The target is a DUF3144 domain-containing protein.

Target sequence: MNFHEMVQRFAAALPGTDSFKQANADCEAIIRDQPFQAGAAFLVAGFCRSYVLIYEDQGLEHDFALRNQRQLLEYMNSLQAALATCDHAIAHQALIEVVTHYARSERIF

Starting nanobody, numbered sequentially along the chain: QVQLQESGGGLVQPGGSLRLSCAASGFTGETPYSSWVRQAPGEGREWVSVIFKLLGFKYYVDSVKGRFTIARDNVKNTLYLLMDSLKSDDTAVYYCAKGVTLEDGGNRIYWGQGTQVTVSS

This is the structural model for those sequences.
């Protein structure tokens, strides 16, 4: 499992808790097996665990579930694009940008 | 059809300045970053500078910090690299490179043709 494969699976999934749980499981595998991607995977895993904690067993409106999926996917896309350079400094800067964006956001998850 | 076209390279004396431009067309997906990459003869490619989409954060490789500035003009769809205090070590082919997110969740790096920068006394 690598970060690119996780992003593709999440993009194709239906909005909701099951897709966030699957992405968390994918991230745990990436953290074990892909040292270069582990920081990005750890950050995404944290977002997924937070989503599940907040929204599991809640009847979310479809549009709100879609909004959550889109926000996580935007972060995943930014991280994956940086990881594709295979450059440690660029990957690190992408982490900083995503964390900073999240800290300034509504933090819907 | 995605296209990146660099311009603005040339021959310049040490201490001189250049402005590189990269005109972009045909992009339909998200572009999480835009960047400049250089390759000197016999060397690998080096990421010189990156500008990120989310917050506009900028990255510079240590050897160019304080001398180079990356900038983006969204109206003209053009990326710039302003190069000041040029040194012989800056001699390279400079490429524009953009990270793009595809609809299927994949990503791709698109490259321009490159523009030669030569710094010599």

All structures and effects described here were predicted by computation, and none was confirmed by experiment.

The first design put glycine in place of Phe52 in the binder's CDR2, and it was predicted to diminish binding. The phenyl ring had rested against Ile90, Gln93, Ala94 and Glu97 of a target helix, whereas glycine only grazed Glu97. Binder Ile109 also lost its contact with target Ala84. Removing the ring probably left a gap, and the starting nanobody remained the baseline.

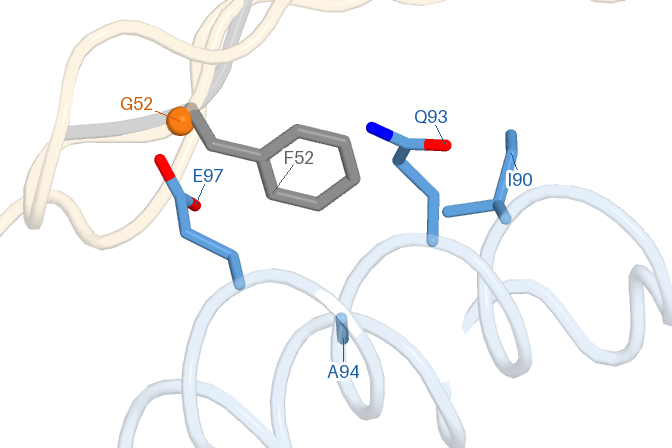
Glycine in place of Phe52, with the old side chain in gray, the new residue in orange and target Ile90, Gln93, Ala94 and Glu97 in blue. Each close-up shows one of several predicted models, with close polar atoms joined by dashes; only those that persist from model to model count as bonds in the text.

Arginine in place of Asn107, in CDR3, was strongly disfavored by the calculation. Asparagine had lain against target Gln80, but with arginine the binder could not be placed reliably. A long, charged side chain may fit poorly here, though there were no dependable contacts to show why.

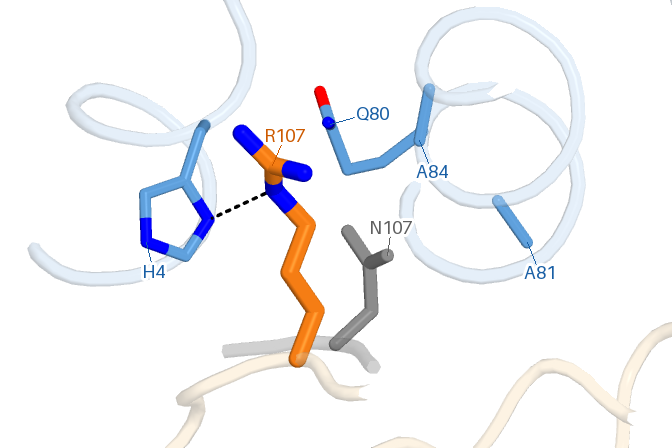
Arginine in place of Asn107, with target His4, Gln80, Ala81 and Ala84.

With asparagine in place of Leu54 in CDR2, predicted binding was essentially unchanged. Leucine had touched target Glu74, Tyr75, Glu97, Val98 and His101. In a shifted pose, asparagine lay against target Glu74, Asn77 and Ser78, making a hydrogen bond to Glu74 and a backbone one with Ser78. Contacts gained and lost elsewhere may have balanced out, and the baseline kept leucine.

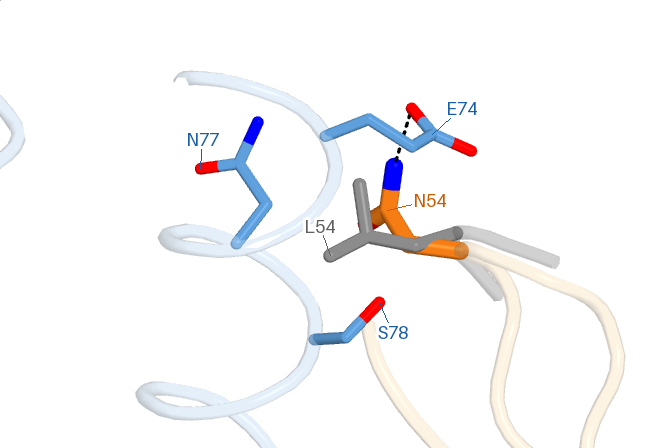
Asparagine in place of Leu54, with the old binder overlaid on the new pose beside target Glu74, Asn77 and Ser78.

Returning to CDR2 position 52, arginine in place of Phe52 was predicted to diminish binding sharply. No trustworthy pose emerged. As with glycine, a plausible cause was the loss of a nonpolar ring suited to target Ile90 and Ala94, perhaps compounded by the cost of burying a charge.

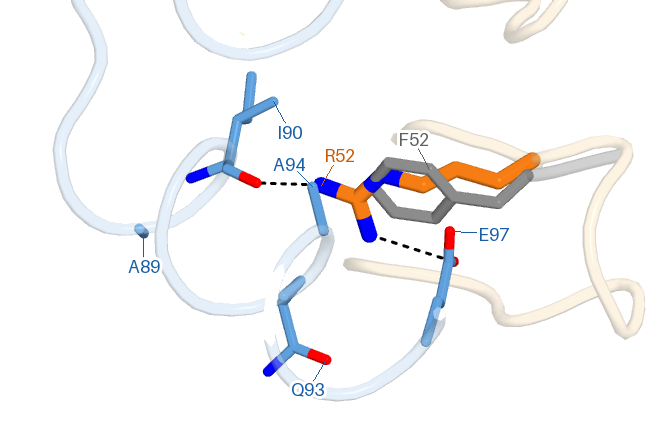
Arginine in place of Phe52, with target Ala89, Ile90, Gln93, Ala94 and Glu97.

Alanine in place of Gly56, also in CDR2, was disfavored by the calculation. Both residues made a backbone hydrogen bond with target Glu97, so the contacts did not explain the result. Glycine can adopt backbone angles that strain other residues, and this loop may need that freedom.

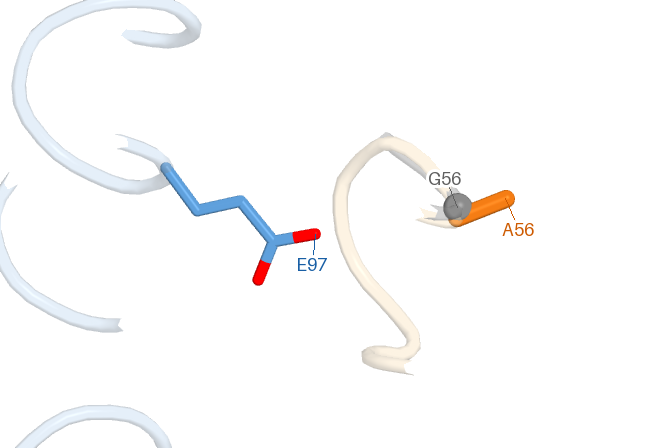
Alanine in place of Gly56, beside target Glu97.

Leucine in place of Asn107 in CDR3 was predicted to boost binding. It kept the contact with target Gln80 and added one with Ala81, although binder Ile109 lost its packing against target Ala84. A medium-sized nonpolar side chain plausibly suited the methyl group of Ala81 better than asparagine or arginine did. This design became the baseline.

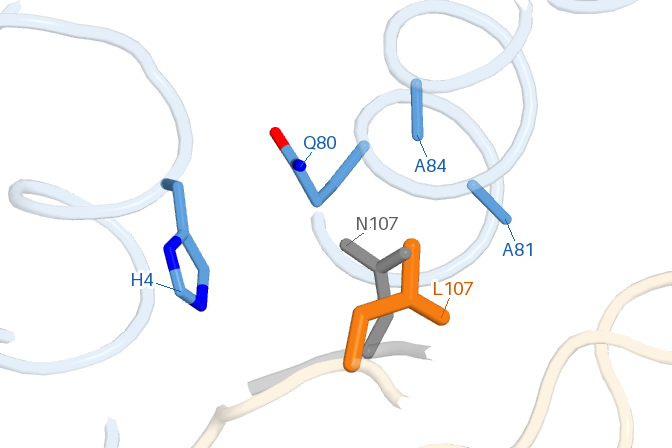
Leucine in place of Asn107, with target His4, Gln80, Ala81 and Ala84.

One residue earlier, proline in place of Gly106 was heavily disfavored. Both residues merely brushed target His4 and Gln8, leaving the contacts uninformative. Proline's ring restricts the backbone and removes its amide hydrogen, either of which could have disturbed CDR3.

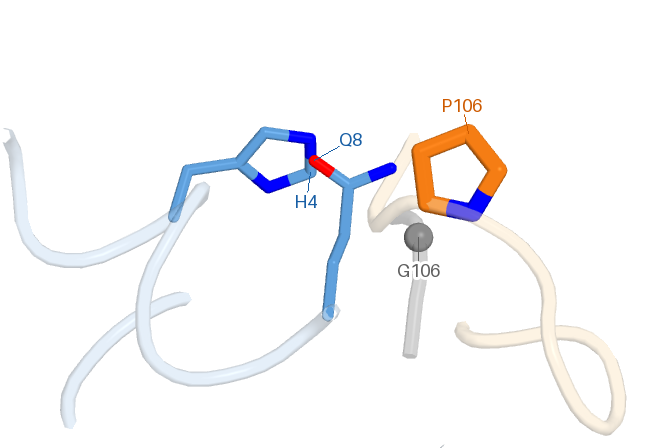
Proline in place of Gly106, near target His4 and Gln8.

Threonine in place of Lys58 in CDR2 made little difference to the calculation. A marginal contact with target Gln93 became a backbone hydrogen bond, but the substitution was not kept. A new hydrogen bond need not bring a gain, since its partners usually give up bonds to water.

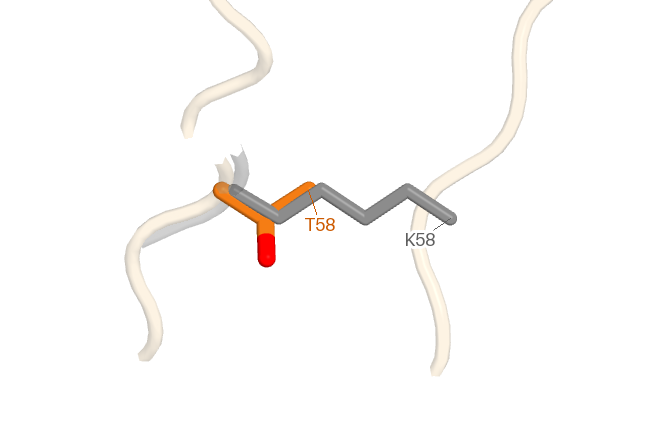
Threonine in place of Lys58, with no target residue near enough to be drawn.

The next design carried alanine in place of Gly99 in CDR3, and the calculation favored it. Glycine had made no consistent contact, while alanine lightly touched target Ala81. The added methyl group may have filled a small space or steadied the loop. It joined Leu107 in the baseline.

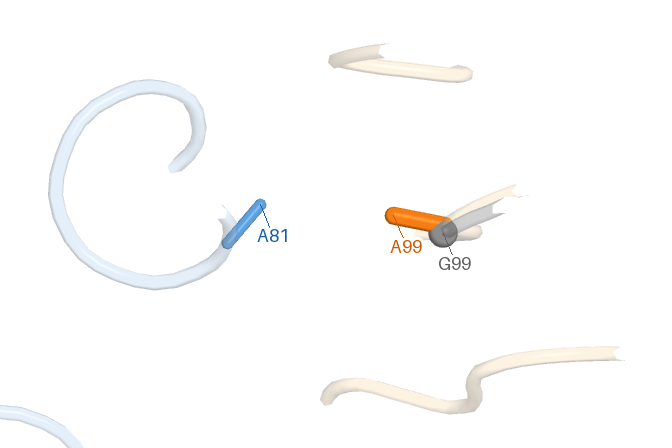
Alanine in place of Gly99, beside target Ala81.

Histidine in place of Tyr59 in CDR2 left predicted binding about level. Either ring sat against target Ala89 and Ile90, suggesting that a flat side chain sufficed and the tyrosine hydroxyl added little. The baseline retained tyrosine.

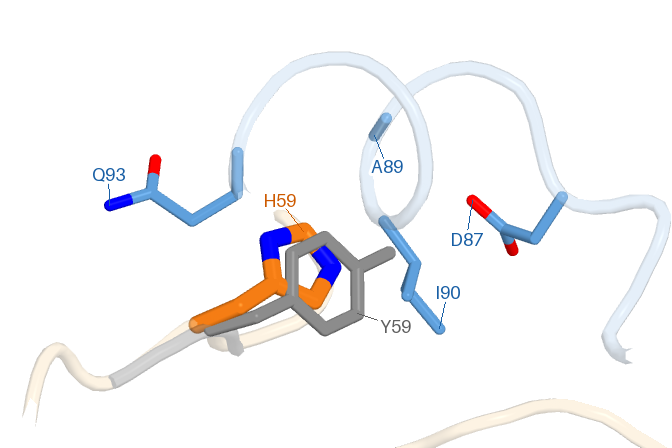
Histidine in place of Tyr59, with target Asp87, Ala89, Ile90 and Gln93.

In CDR1, tyrosine in place of Pro32 was neither favored nor disfavored. Proline had contacted target Asn77 and Ala81; tyrosine met Glu74, Asn77 and Ser78 and hydrogen-bonded to Glu74. Binder Lys53 also gained a salt bridge with target Glu74, and binder Phe52 regained contact with target Ile90. These additions brought no clear net benefit, so proline stayed.

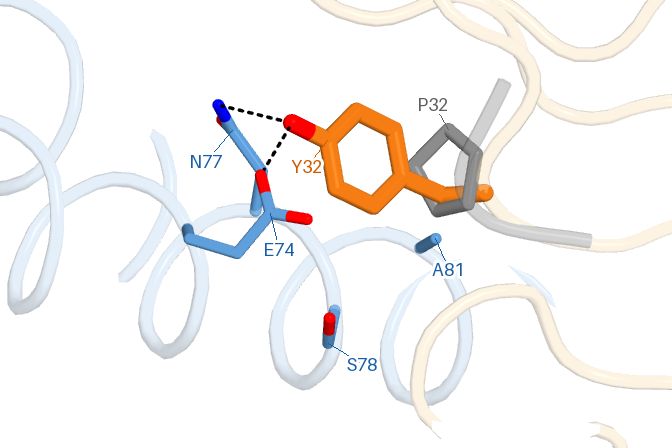
Tyrosine in place of Pro32, with target Glu74, Asn77, Ser78 and Ala81.

Tyrosine in place of Leu107 in CDR3 was predicted to diminish binding greatly. The ring still touched target Gln80 but exchanged Ala81 for Ala84. Together with the asparagine and arginine results, this suggested that the site preferred a compact aliphatic group able to settle against Ala81. Leucine was retained.

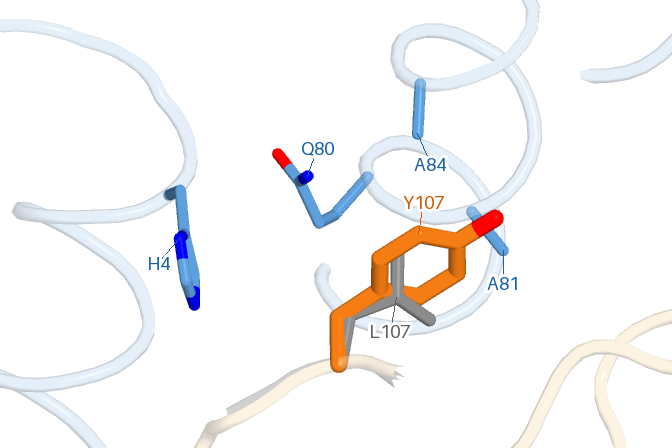
Tyrosine in place of Leu107, with target His4, Gln80, Ala81 and Ala84.

Valine in place of Ile109, further along CDR3, had no appreciable predicted effect and was not adopted. Isoleucine's faint contact with target Ala84 disappeared. So did a hydrogen bond from binder Tyr33 to the backbone of target Ala81, and the packing of binder Leu107 against target Gln80. Apparently none of these was essential.

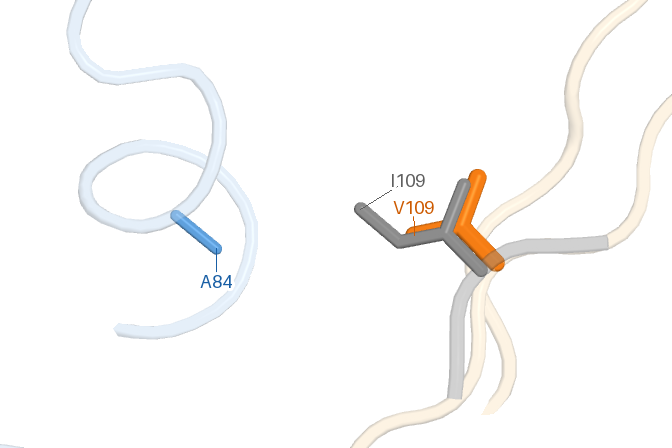
Valine in place of Ile109, near target Ala84.

A design with aspartate in place of Gly106 in CDR3 came out roughly even with the baseline and was set aside. Glycine had skimmed target His4, Gln8 and Gln80, whereas aspartate hydrogen-bonded to His4. The position could therefore accept a side chain, which pointed to backbone restriction as proline's likely problem.

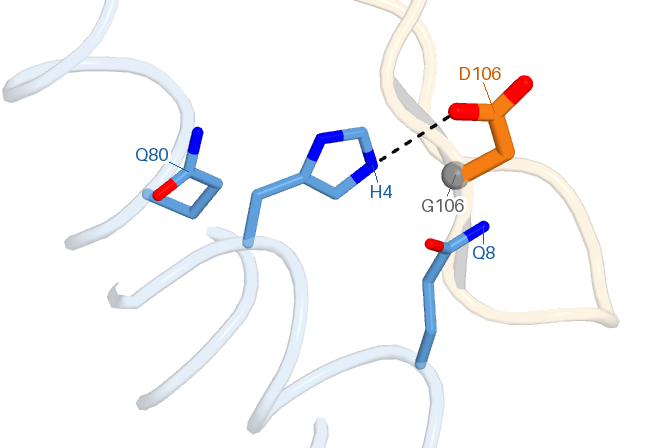
Aspartate in place of Gly106, with target His4, Gln8 and Gln80.

Leucine in place of Tyr33 in CDR1 was predicted to boost binding. It stayed against target Ala81 but gave up tyrosine's hydrogen bond to that residue's backbone and its contact with target Thr85. Meanwhile, binder Trp47 gained a hydrogen bond to the Thr85 backbone, and binder Phe52 and Ala99 settled against target Ala82 and Ala81, respectively. The smaller side chain may have let its neighbors approach the helix more closely. The substitution was carried into the baseline.

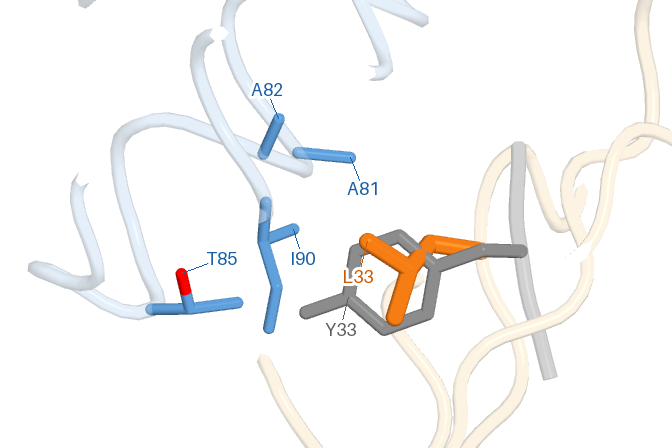
Leucine in place of Tyr33, with target Ala81, Ala82, Thr85 and Ile90.

Proline in place of Gly105 in CDR3 was neutral in the calculation and was not kept. Glancing contacts with target Val7, Gln8 and Ala11 gave way to a backbone hydrogen bond with Gln8. The contrast with position 106 suggested that adjacent glycines can differ widely in how much rigidity they tolerate.

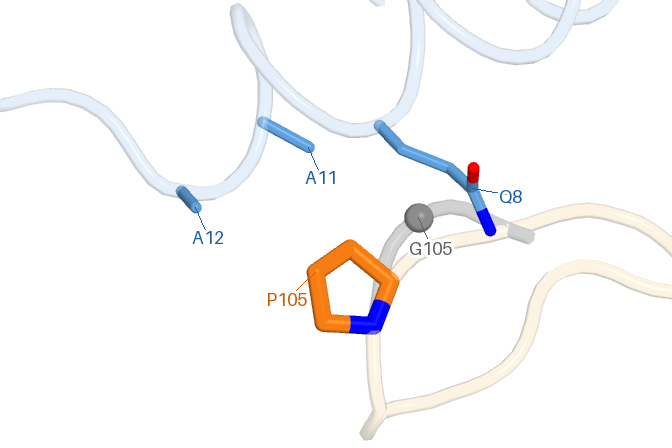
Proline in place of Gly105, with target Gln8, Ala11 and Ala12.

Tryptophan in place of Leu54 in CDR2 was strongly disfavored by the calculation. It kept most of leucine's target partners and added a hydrogen bond to Ser78 and a backbone one with Glu97, but lost Val98. Although binder Pro32, Phe52 and Thr101 gained contacts, those that had appeared with Leu33 all vanished. Since the smaller asparagine had been tolerated, the bulky indole may have disturbed how the binder sat.

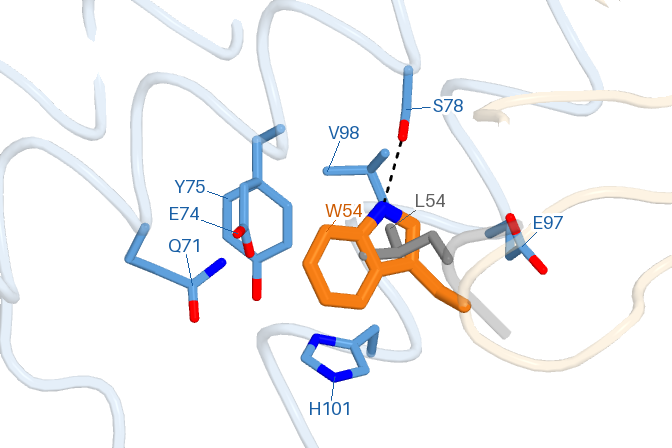
Tryptophan in place of Leu54, with target Gln71, Glu74, Tyr75, Ser78, Glu97, Val98 and His101.

The best design combined leucine in place of Tyr33, alanine in place of Gly99 and leucine in place of Asn107. The calculation favored it over the starting nanobody by a wide margin, and its interface was modelled with confidence.

Final sequence: QVQLQESGGGLVQPGGSLRLSCAASGFTGETPLSSWVRQAPGEGREWVSVIFKLLGFKYYVDSVKGRFTIARDNVKNTLYLLMDSLKSDDTAVYYCAKAVTLEDGGLRIYWGQGTQVTVSS

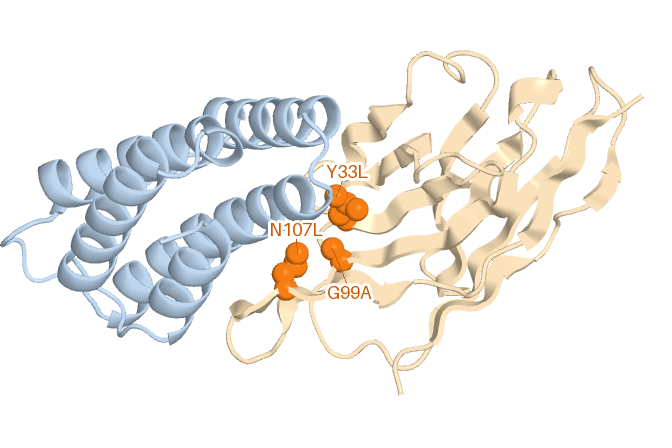
The final complex, with the target in pale blue, the binder in pale orange and the side chains of Leu33, Ala99 and Leu107 as orange spheres.

For this target, the predictions favored modest nonpolar side chains gathered around its Ala81: leucine at binder positions 33 and 107, and alanine at 99. In CDR2, they favored keeping aromatic Phe52 against target Gln93, Ala94 and Glu97, and flexible Gly56 between Leu55 and Phe57, a stretch that made backbone hydrogen bonds with target Glu97. Binder Trp47, Val50 and Tyr59 covered target Ile90, with histidine an acceptable ring at 59. Position 54 accepted leucine or, with a shifted pose, asparagine.

The calculation disfavored glycine or arginine at binder position 52, alanine at 56, proline at 106, and the large side chains tried at 54 and 107. Designs that added hydrogen bonds often gained nothing, and the predictions more consistently rewarded a close fit of small or medium aliphatic groups against the target's alanine-rich helix.